Client: I have a 63-residue minibinder against a DUF1934 domain-containing protein from Streptococcus.

Target: MDIHLRNEIDLDGQIEVVDQQFQVEVKEKDGNLYLIYSNDEAEKVVIKCDEEELVMTRFSTPKSIMRFISGKEAIVTIPTPLGIQHFVTDTKRYQLNRSDQSVQLQYELKGLENQQLFASYDLEISWK

Starting binder: RFLLILRKLAKIYKANSSSVKEKFKGKSEEEVIEEIKKILKNSEFAKIFRAEFNLKESDLEEQ

Computed backbone of the complex, before any changes:
């Protein structure tokens, strides 16, 4: 079974597409869907989702946690040598389709303190 | 697209400079861009930035 991640990134009108495909293990427990794969850097990635939110955890050093809450903002914290940097995911549209085996996310990534837009994203995740 | 990404990050990092280890207050946008460039030369931090911002490797390379 493969996971396909297609993310269209709009950075001030400059649009790029990042398109990735990996082998995936799919599990379901207590209404949560778990998608488990290894990325191009051989890091384990766990996507945990339900109808309301998606949490992507990448097991890098340090571990990365991205959270997307339908219709809401969520904080992302990135530790750097220049200090801790705070970003926000502002999820404009979120749709889990269990029968189609897909998730659609439309979100913005913004600076926490000044709400300055970094980019807008249209992410489609599918597994088949 | 590298310069655009750097400019956006610099503005965000300047605004986020309330942390004890950040000294971006009083620095120009160009000075912050250069500090971010130095960080991105470290391959581990570049990987984090690519993954967090969903960017291609070429997006973070100087021309």
């Amino acid at each position: 079974m493969d996971i396909h991640l297609r993310n269209e990134i709009d950075l001030d009108g400059q649009i790029e597409v990042v398109d990735q495909q990996f082998q995936v293990e799919v599990k379901e427990k207590d209404g949560n869907l778990y998608l488990i794969y290894s990325n191009d850097e051989a890091e384990k990635v766990v996507i945990k989702c339900d109808e309301e939110e998606l949490v992507m955890t990448r097991f890098s050093t340090p571990k990365s946690i991205m959270r997307f809450i339908s219709g809401k903002e969520a904080i992302v914290t990135i530790p750097t040598p220049l200090g801790i940097q705070h970003f926000v995911t502002d999820t404009k549209r979120y749709q889990l389709n269990r029968s189609d085996q897909s998730v659609q996310l439309q979100y913005e990534l913004k600076g926490l303190e000044n709400q300055q837009l970094f980019a807008s994203y249209d992410l489609e995740i599918s597994w088949k | 697209r590298f310069l655009l990404i750097l400019r956006k990050l610099a503005k965000i990092y300047k605004a986020n400079s309330s942390s004890v280890k950040e000294k971006f207050k009083g620095k120009s946008e160009e000075e912050v861009i250069e500090e971010i460039k130095k960080i991105l030369k470290n391959s581990e931090f570049a990987k984090i930035f690519r993954a967090e911002f969903n960017l291609k490797e070429s997006d973070l390379e100087e021309q």

How does it sit?

Consultant: Its first helix lies across target Leu11, Phe87 and Phe118, its middle helices meet the target's Pro81–Leu82 loop, and its fourth reaches target Ile78 and Arg58. Every structure and outcome here is computed, with no affinity measured. Each step changes the parent, meaning the best design so far.

Client: Start with p.Tyr13Phe and p.Phe53Leu. Tyr13 lies against target Gln85 and Phe87, and Phe53 against target Ile78, Phe87, Leu109 and Phe118. Tell me if these swaps compromise predicted binding.

Consultant: They don't; they strengthen it, and this becomes the parent. Phe13 keeps the same partners, while Leu53 retains Phe118 and a backbone hydrogen bond to target Tyr121. Shedding a hydroxyl or some bulk may ease the fit, but I can't separate the two.

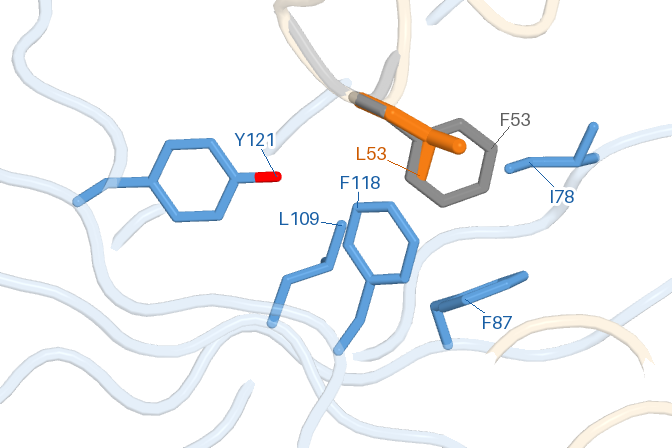
The p.Phe53Leu swap among target Ile78, Phe87, Leu109 and Phe118, with the old side chain gray, the new one orange and target residues blue. Dashes in these pictures mark polar contacts in a single prediction; the text goes by what most predictions agree on, which may be fewer bonds.

Client: Next come p.Lys8Arg and p.Ile12Trp. Lys8 forms a salt bridge with target Asp12, and Ile12 rests on target Phe87, Gly111 and Gln116. Which way does predicted binding move?

Consultant: Sharply downward, with no reliable placement on the target. Arginine keeps the charge, so I suspect tryptophan's bulk more.

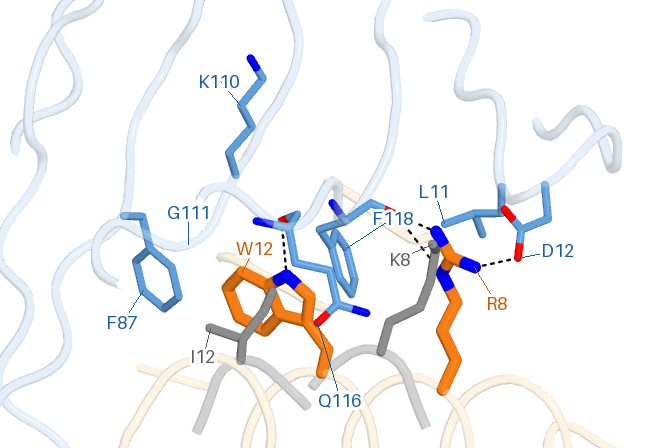
The p.Ile12Trp and p.Lys8Arg swaps near target Asp12, Phe87, Gly111 and Phe118.

Client: Take p.Leu4Asn with p.Asn16Arg. Leu4 touches target Leu11 and Asp12; Asn16 hydrogen-bonds to target Gln85. Is modelled binding preserved, improved or reduced?

Consultant: Greatly reduced, and the binder's position becomes uncertain. Asparagine may cover Leu11 poorly, or arginine may be too long to replace a short polar link.

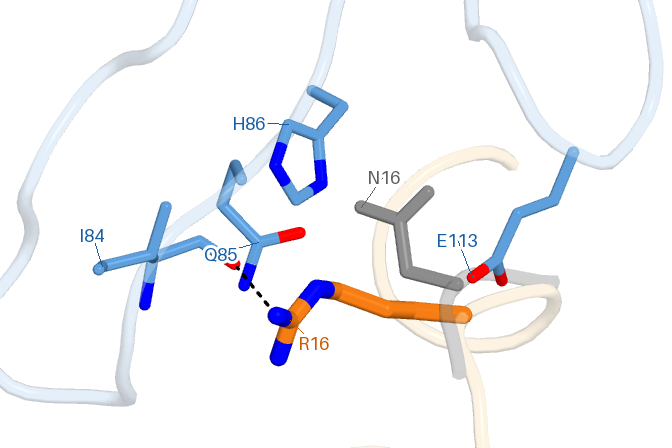
The p.Asn16Arg swap beside target Gln85, His86 and Glu113.

Client: Ile5 sits on target Leu11 and Phe118, and Lys11 on target Gln116. Is p.Ile5Met with p.Lys11Ser worth pursuing?

Consultant: No, it is predicted to bind worse. Ser11 hydrogen-bonds to Gln116, but Met5 leaves Leu11. Branched isoleucine may span that hydrophobic patch better.

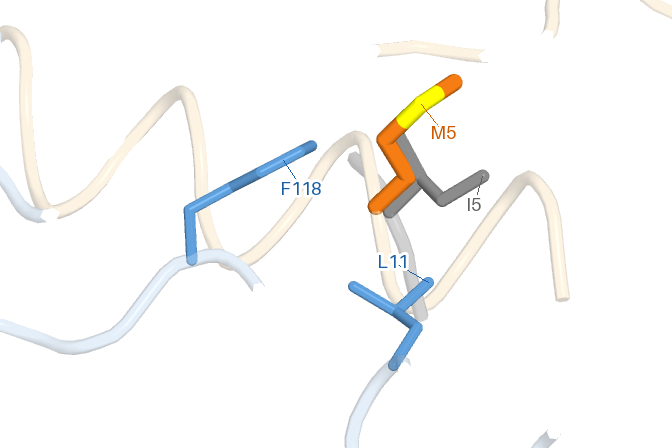
The p.Ile5Met swap by target Leu11 and Phe118.

Client: Now p.Val20Leu, p.Glu57Lys and p.Glu62Pro. Val20 meets target Gly83 and Gln85; neither glutamate has a lasting partner. Do these compromise predicted binding?

Consultant: No, it stays about level, and the parent stands. Leu20 trades Gly83 for target Leu82, while Lys57 and Pro62 remain uninvolved, which may explain the small effect.

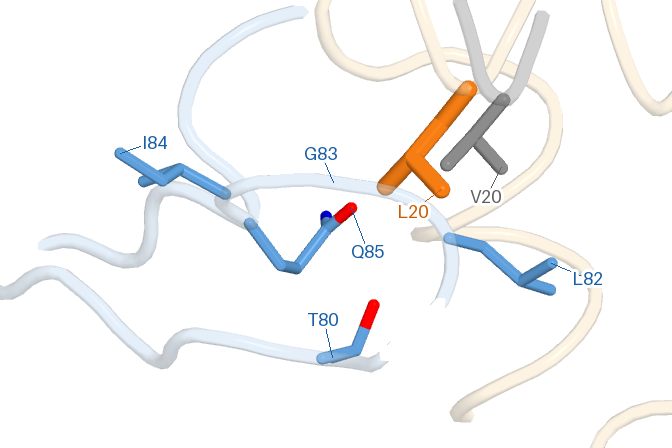
The p.Val20Leu swap near target Leu82, Gly83 and Gln85.

Client: Phe13 touches target Gln85 and Phe87, and Leu53 target Phe118. For p.Phe13Met with p.Leu53Tyr, give the direction of any predicted change.

Consultant: Steeply downward, without a trustworthy bound arrangement. Position 13 may miss its flat ring, or tyrosine may force bulk and a hydroxyl into hydrophobic surroundings.

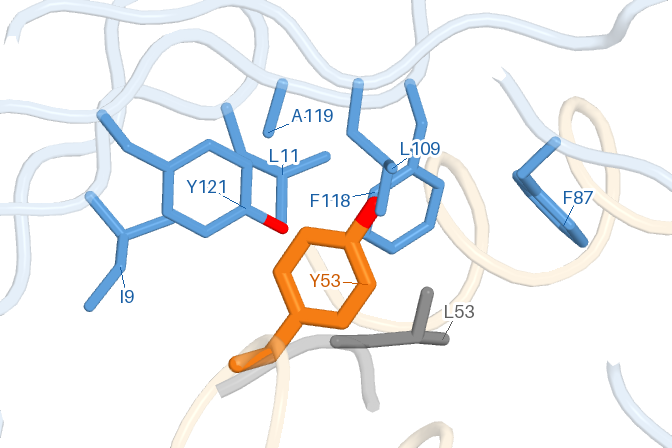
The p.Leu53Tyr variant laid onto the parent's pose, near target Phe87, Leu109, Phe118 and Tyr121.

Client: Consider p.Leu9Trp, p.Phe13His and p.Phe45Tyr. The old residues contact target Phe118, Gln85 and Phe87, and Thr80 and Pro81, respectively. Is expected binding preserved, improved or reduced?

Consultant: Much reduced. Trp9 shifts onto Gln85 and Phe87, His13 hydrogen-bonds to Gln85 but loses Phe87, and Tyr45 keeps only Pro81. Tryptophan may be intruding where the more polar histidine replaces phenylalanine poorly.

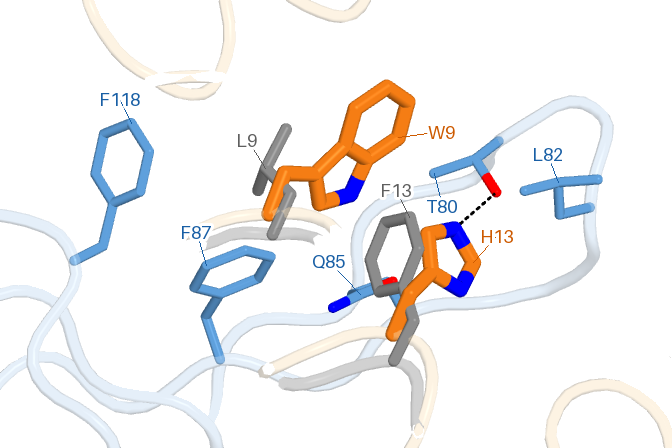
The p.Phe13His and p.Leu9Trp swaps around target Gln85, Phe87 and Phe118.

Client: Leu4 covers target Leu11 and Asp12, and Leu53 meets target Phe118. Is p.Leu4Val with p.Leu53Ile worth pursuing?

Consultant: No, predicted binding is far worse. Both keep their partners, and Ile53 adds target Leu109, so the contacts don't explain it. Both new residues branch close to the backbone, which helices generally favor less.

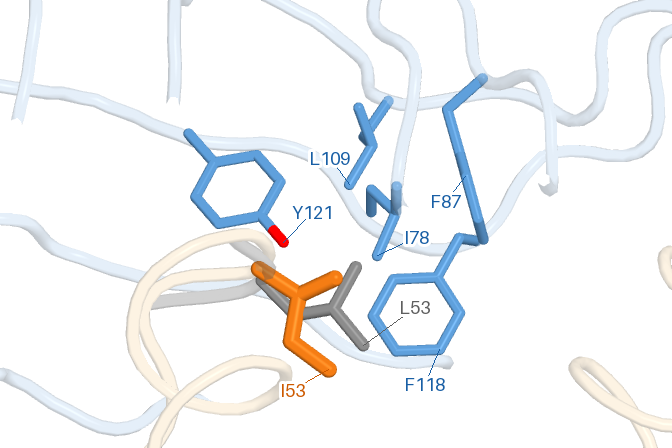
The p.Leu53Ile swap among target Leu109, Phe118 and Tyr121.

Client: Leu4 and Ile5 share target Leu11, also touching target Asp12 and Phe118, respectively. Tell me if p.Leu4Lys with p.Ile5Ala compromises modelled binding.

Consultant: Yes, severely. Lys4 touches Leu11 but makes no salt bridge with Asp12, Ala5 keeps only Phe118, and binder Arg1 loses Leu11 too. That target leucine probably needs fuller hydrophobic cover.

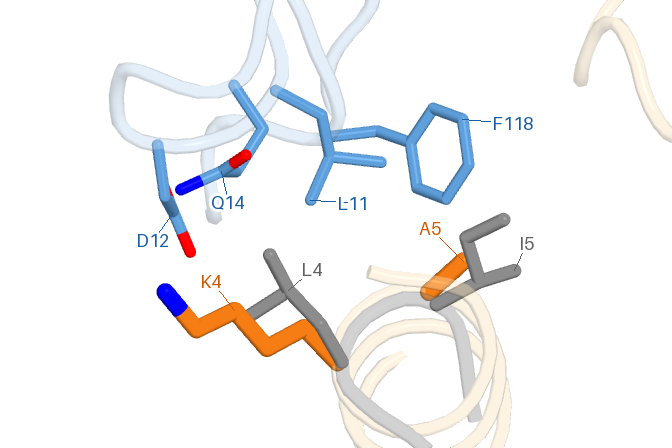
The p.Leu4Lys and p.Ile5Ala swaps near target Leu11, Asp12 and Phe118.

Client: Try p.Asn16Met, p.Val20Leu and p.Asn54Gly. Asn16 hydrogen-bonds to target Gln85, Val20 touches target Gly83 and Gln85, and Asn54 leans on target Tyr121. Which direction does the prediction take?

Consultant: Downward: binding deteriorates. Met16 touches Gln85 without the hydrogen bond, Leu20 moves to target Leu82, and Gly54 only grazes the target. Binder Phe13 also loses target Phe87. That loss or the missing bond could contribute.

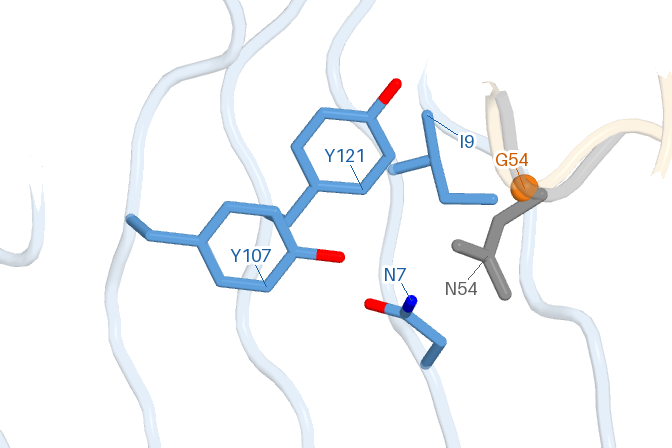
The p.Asn54Gly swap near target Asn7, Ile9 and Tyr121.

Client: Now combine p.Val20Leu and p.Asn54Gly with p.Phe45Tyr, where Phe45 rests on target Thr80 and Pro81. Is predicted binding preserved, improved or reduced?

Consultant: Improved, giving a new parent. Tyr45 spans target Pro79 through Pro81, Leu20 touches target Leu82 and Gln85, and Gly54 again contributes little contact. Aromatic rings pack well on prolines, which may help. But this differs from the previous step in both keeping Asn16 and adding Tyr45, so the credit is unresolved.

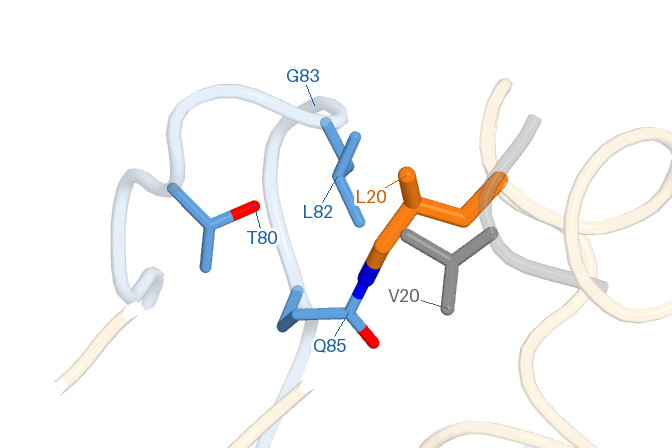
The p.Val20Leu swap beside target Leu82, Gly83 and Gln85.

Client: Ala15 touches target Asn114, Ile39 target Pro81 and Leu82, and Glu52 hydrogen-bonds to target Ser64. Are p.Ala15Pro, p.Ile39Leu and p.Glu52Pro worth pursuing together?

Consultant: No, the variant is expected to bind worse. Leu39 keeps its partners, but Pro15 leaves Asn114 and Pro52 loses the Ser64 bond. Both prolines fall in helices and may distort them.

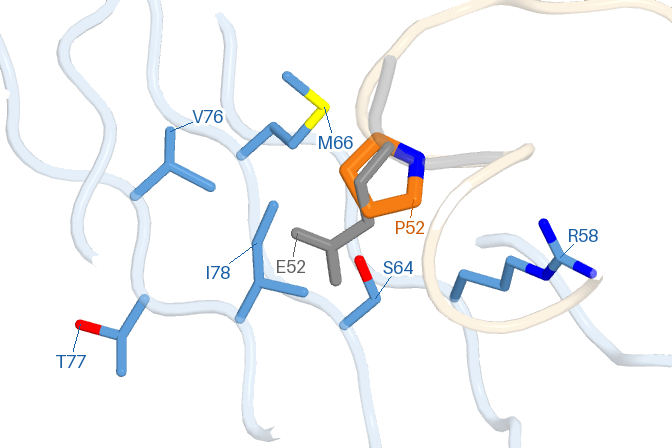
The p.Glu52Pro swap near target Arg58, Ser64 and Ile78.

Client: Next are p.Lys11Tyr, p.Ile12Leu and p.Gly54Ile. Lys11 meets target Gln116, Ile12 target Phe87 and Gly111, and Gly54 skims target Ile9, Val18 and Tyr121. Do they compromise predicted binding?

Consultant: Yes, heavily. Ile54 packs against all those neighbors, but Tyr11 makes scant contact, Leu12 leaves Gly111, and binder Leu9 and Phe13 lose Phe87. The added contacts may come at the cost of the first helix's seating.

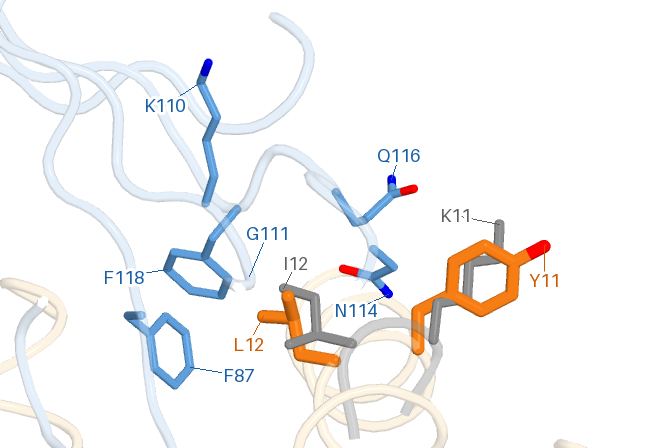
The p.Ile12Leu and p.Lys11Tyr swaps near target Phe87, Gly111, Asn114 and Gln116.

Client: Take p.Lys11Ser, p.Glu44Tyr and p.Ala51Asp. Lys11 lies on target Gln116, Glu44 has no regular partner, and Ala51 touches target Arg58. Which way does modelled binding go?

Consultant: Upward, and this becomes the parent. Ser11 hydrogen-bonds to Gln116, Tyr44 reaches target Thr61 and Pro62, and Asp51 forms a salt bridge with Arg58, as does binder Glu52. These gains plausibly outweigh Asp51's closeness to the target's acidic Glu41 and Glu43, though no swap is isolated.

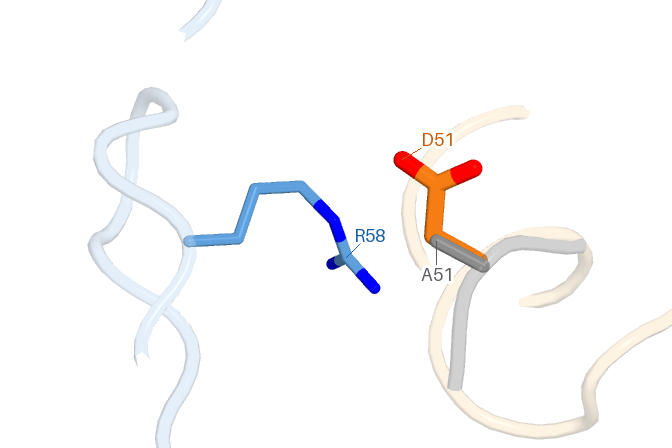
The p.Ala51Asp swap beside target Arg58.

Client: Asn16 hydrogen-bonds to target Gln85, while Ser19 makes no persistent contact. Following p.Asn16Met with p.Ser19Glu, is predicted binding preserved, improved or reduced?

Consultant: Strongly reduced. Met16 touches Gln85 without bonding, Glu19 finds no partner, and binder Asp59 sits near the like-charged target Glu16. The missing hydrogen bond may matter, but the contacts hardly explain so large a fall.

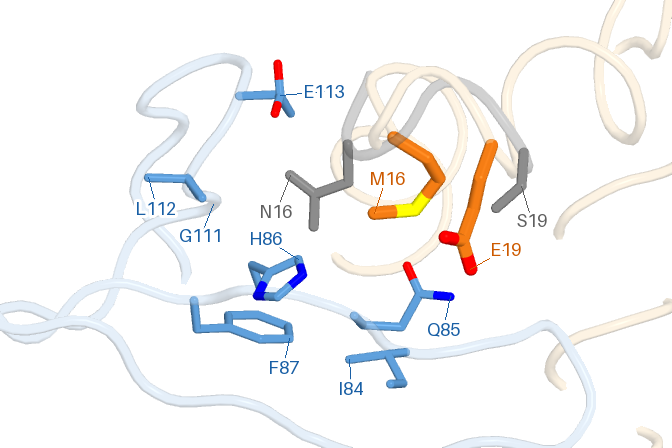
The p.Asn16Met and p.Ser19Glu swaps, with target Gln85, His86, Phe87 and Glu113.

Client: Ile12 rests on target Phe87, Gly111 and Gln116, and Leu55 brushes target Leu11 and Phe118. Is p.Ile12Tyr with p.Leu55Trp worth pursuing?

Consultant: No, predicted binding is far worse, and no convincing complex emerges. Both designs with a large ring at position 12 behave this way, suggesting limited room, though Trp55 could also interfere.

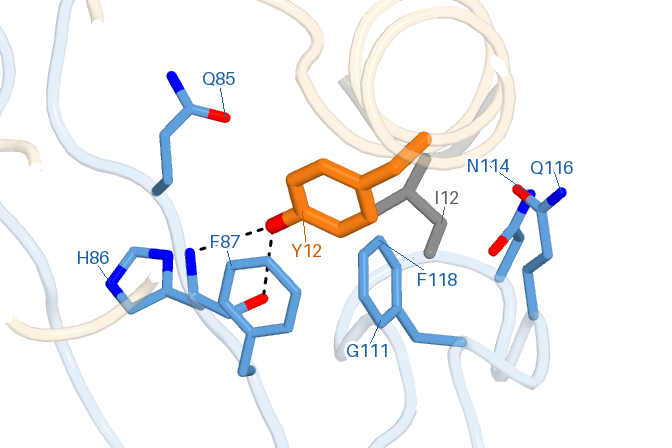
The p.Ile12Tyr swap among target Phe87, Gly111, Gln116 and Phe118.

Client: Phe13 contacts target Gln85 and Phe87, and Ile48 target Pro62 and Pro79. Tell me if p.Phe13Tyr with p.Ile48Val compromises expected binding.

Consultant: Yes, substantially. Tyr13 loses Phe87, Val48 hardly reaches the prolines, and binder Phe49 and Leu53 leave target Ile78. A penalty for the hydroxyl would agree with the first step, but the shorter valine may also loosen the fourth helix.

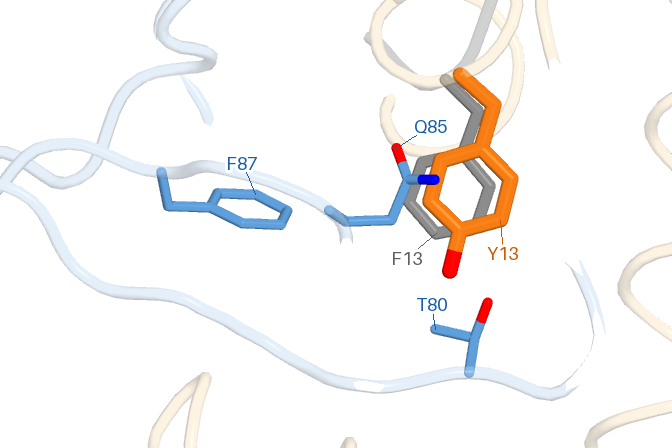
The p.Phe13Tyr swap beside target Thr80, Gln85 and Phe87.

Client: Ala15 touches target Asn114, and Asn16 bonds to target Gln85. For p.Ala15Gly with p.Asn16Met, what is the predicted direction?

Consultant: No clear change, so the parent stays. Gly15 makes little contact, Met16 lies on Gln85 and target Phe87, and binder Ile12 gains a backbone hydrogen bond to Asn114. Those gains may offset the lost Gln85 bond.

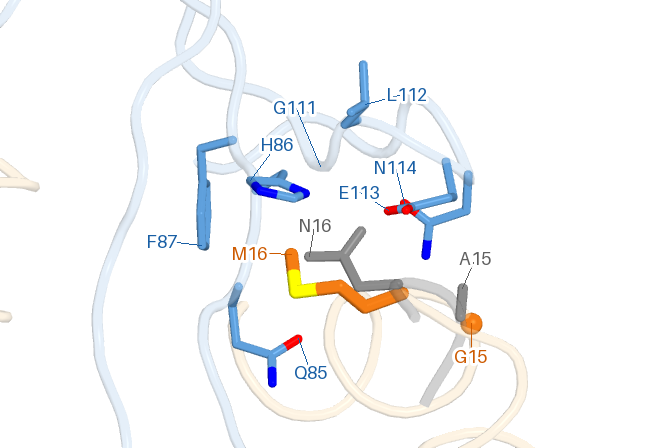
The p.Asn16Met and p.Ala15Gly swaps near target Gln85, Phe87 and Asn114.

Client: Now pair p.Ala15Gly with p.Ser19Glu, again from Ala15 against target Asn114 and an unengaged Ser19. Is modelled binding preserved, improved or reduced?

Consultant: Improved, and both swaps carry forward. Glu19 stays free and Gly15 only skims the target, but Ile12's backbone again bonds to Asn114, and binder Asn16 gains a bond to target Leu112's backbone. Removing the methyl may let the helix settle closer. Either swap fares worse paired with Met16, which argues for keeping asparagine.

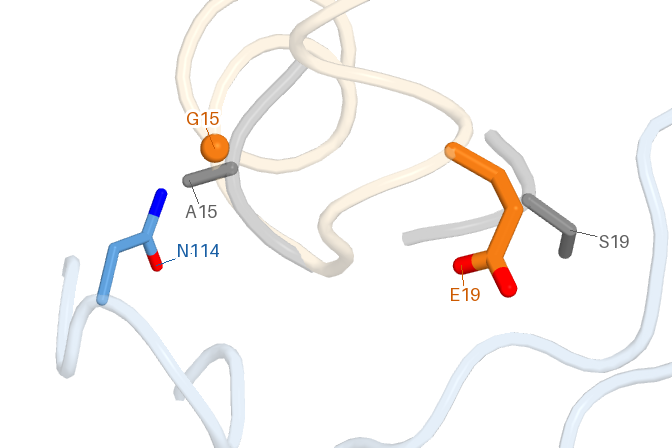
The p.Ala15Gly and p.Ser19Glu swaps, with target Asn114.

Client: Which design is best overall?

Consultant: That last one, with a confidently modelled interface and far better predicted binding than the start. It carries p.Lys11Ser, p.Tyr13Phe, p.Ala15Gly, p.Ser19Glu, p.Val20Leu, p.Glu44Tyr, p.Phe45Tyr, p.Ala51Asp, p.Phe53Leu and p.Asn54Gly.

Final binder: RFLLILRKLASIFKGNSSELKEKFKGKSEEEVIEEIKKILKNSYYAKIFRDELGLKESDLEEQ

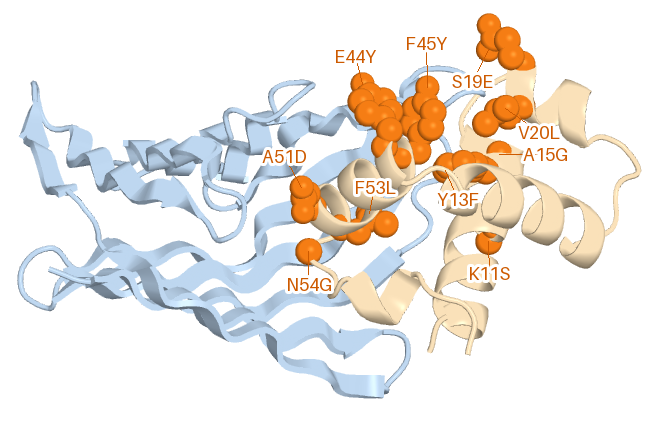
The whole final complex, with the target pale blue, the binder pale orange and side chains that differ from the start as orange spheres.

Client: What does this target want from a binder?

Consultant: The predictions favor closely fitted hydrophobic side chains over target Leu11, Phe87 and Phe118: binder Leu4, Ile5, Leu9, Ile12, Phe13 and Leu53. Around these, they favor Lys8 opposite target Asp12, small residues at binder positions 11 and 15, and Asn16 bonding to target Gln85 and the nearby backbone.

On the fourth helix, they favor Tyr44, Tyr45 and Ile48 against the target's prolines, with acidic Asp51 and Glu52 facing target Arg58. Binder Leu20, Phe24 and Ile39 cover target Leu82.

They disfavor large rings at binder positions 9 and 12, replacing Phe13 or Leu53, smaller or polar residues at 4 and 5, and prolines within the contacting helices. Since every step combines swaps, each single-position preference remains an inference.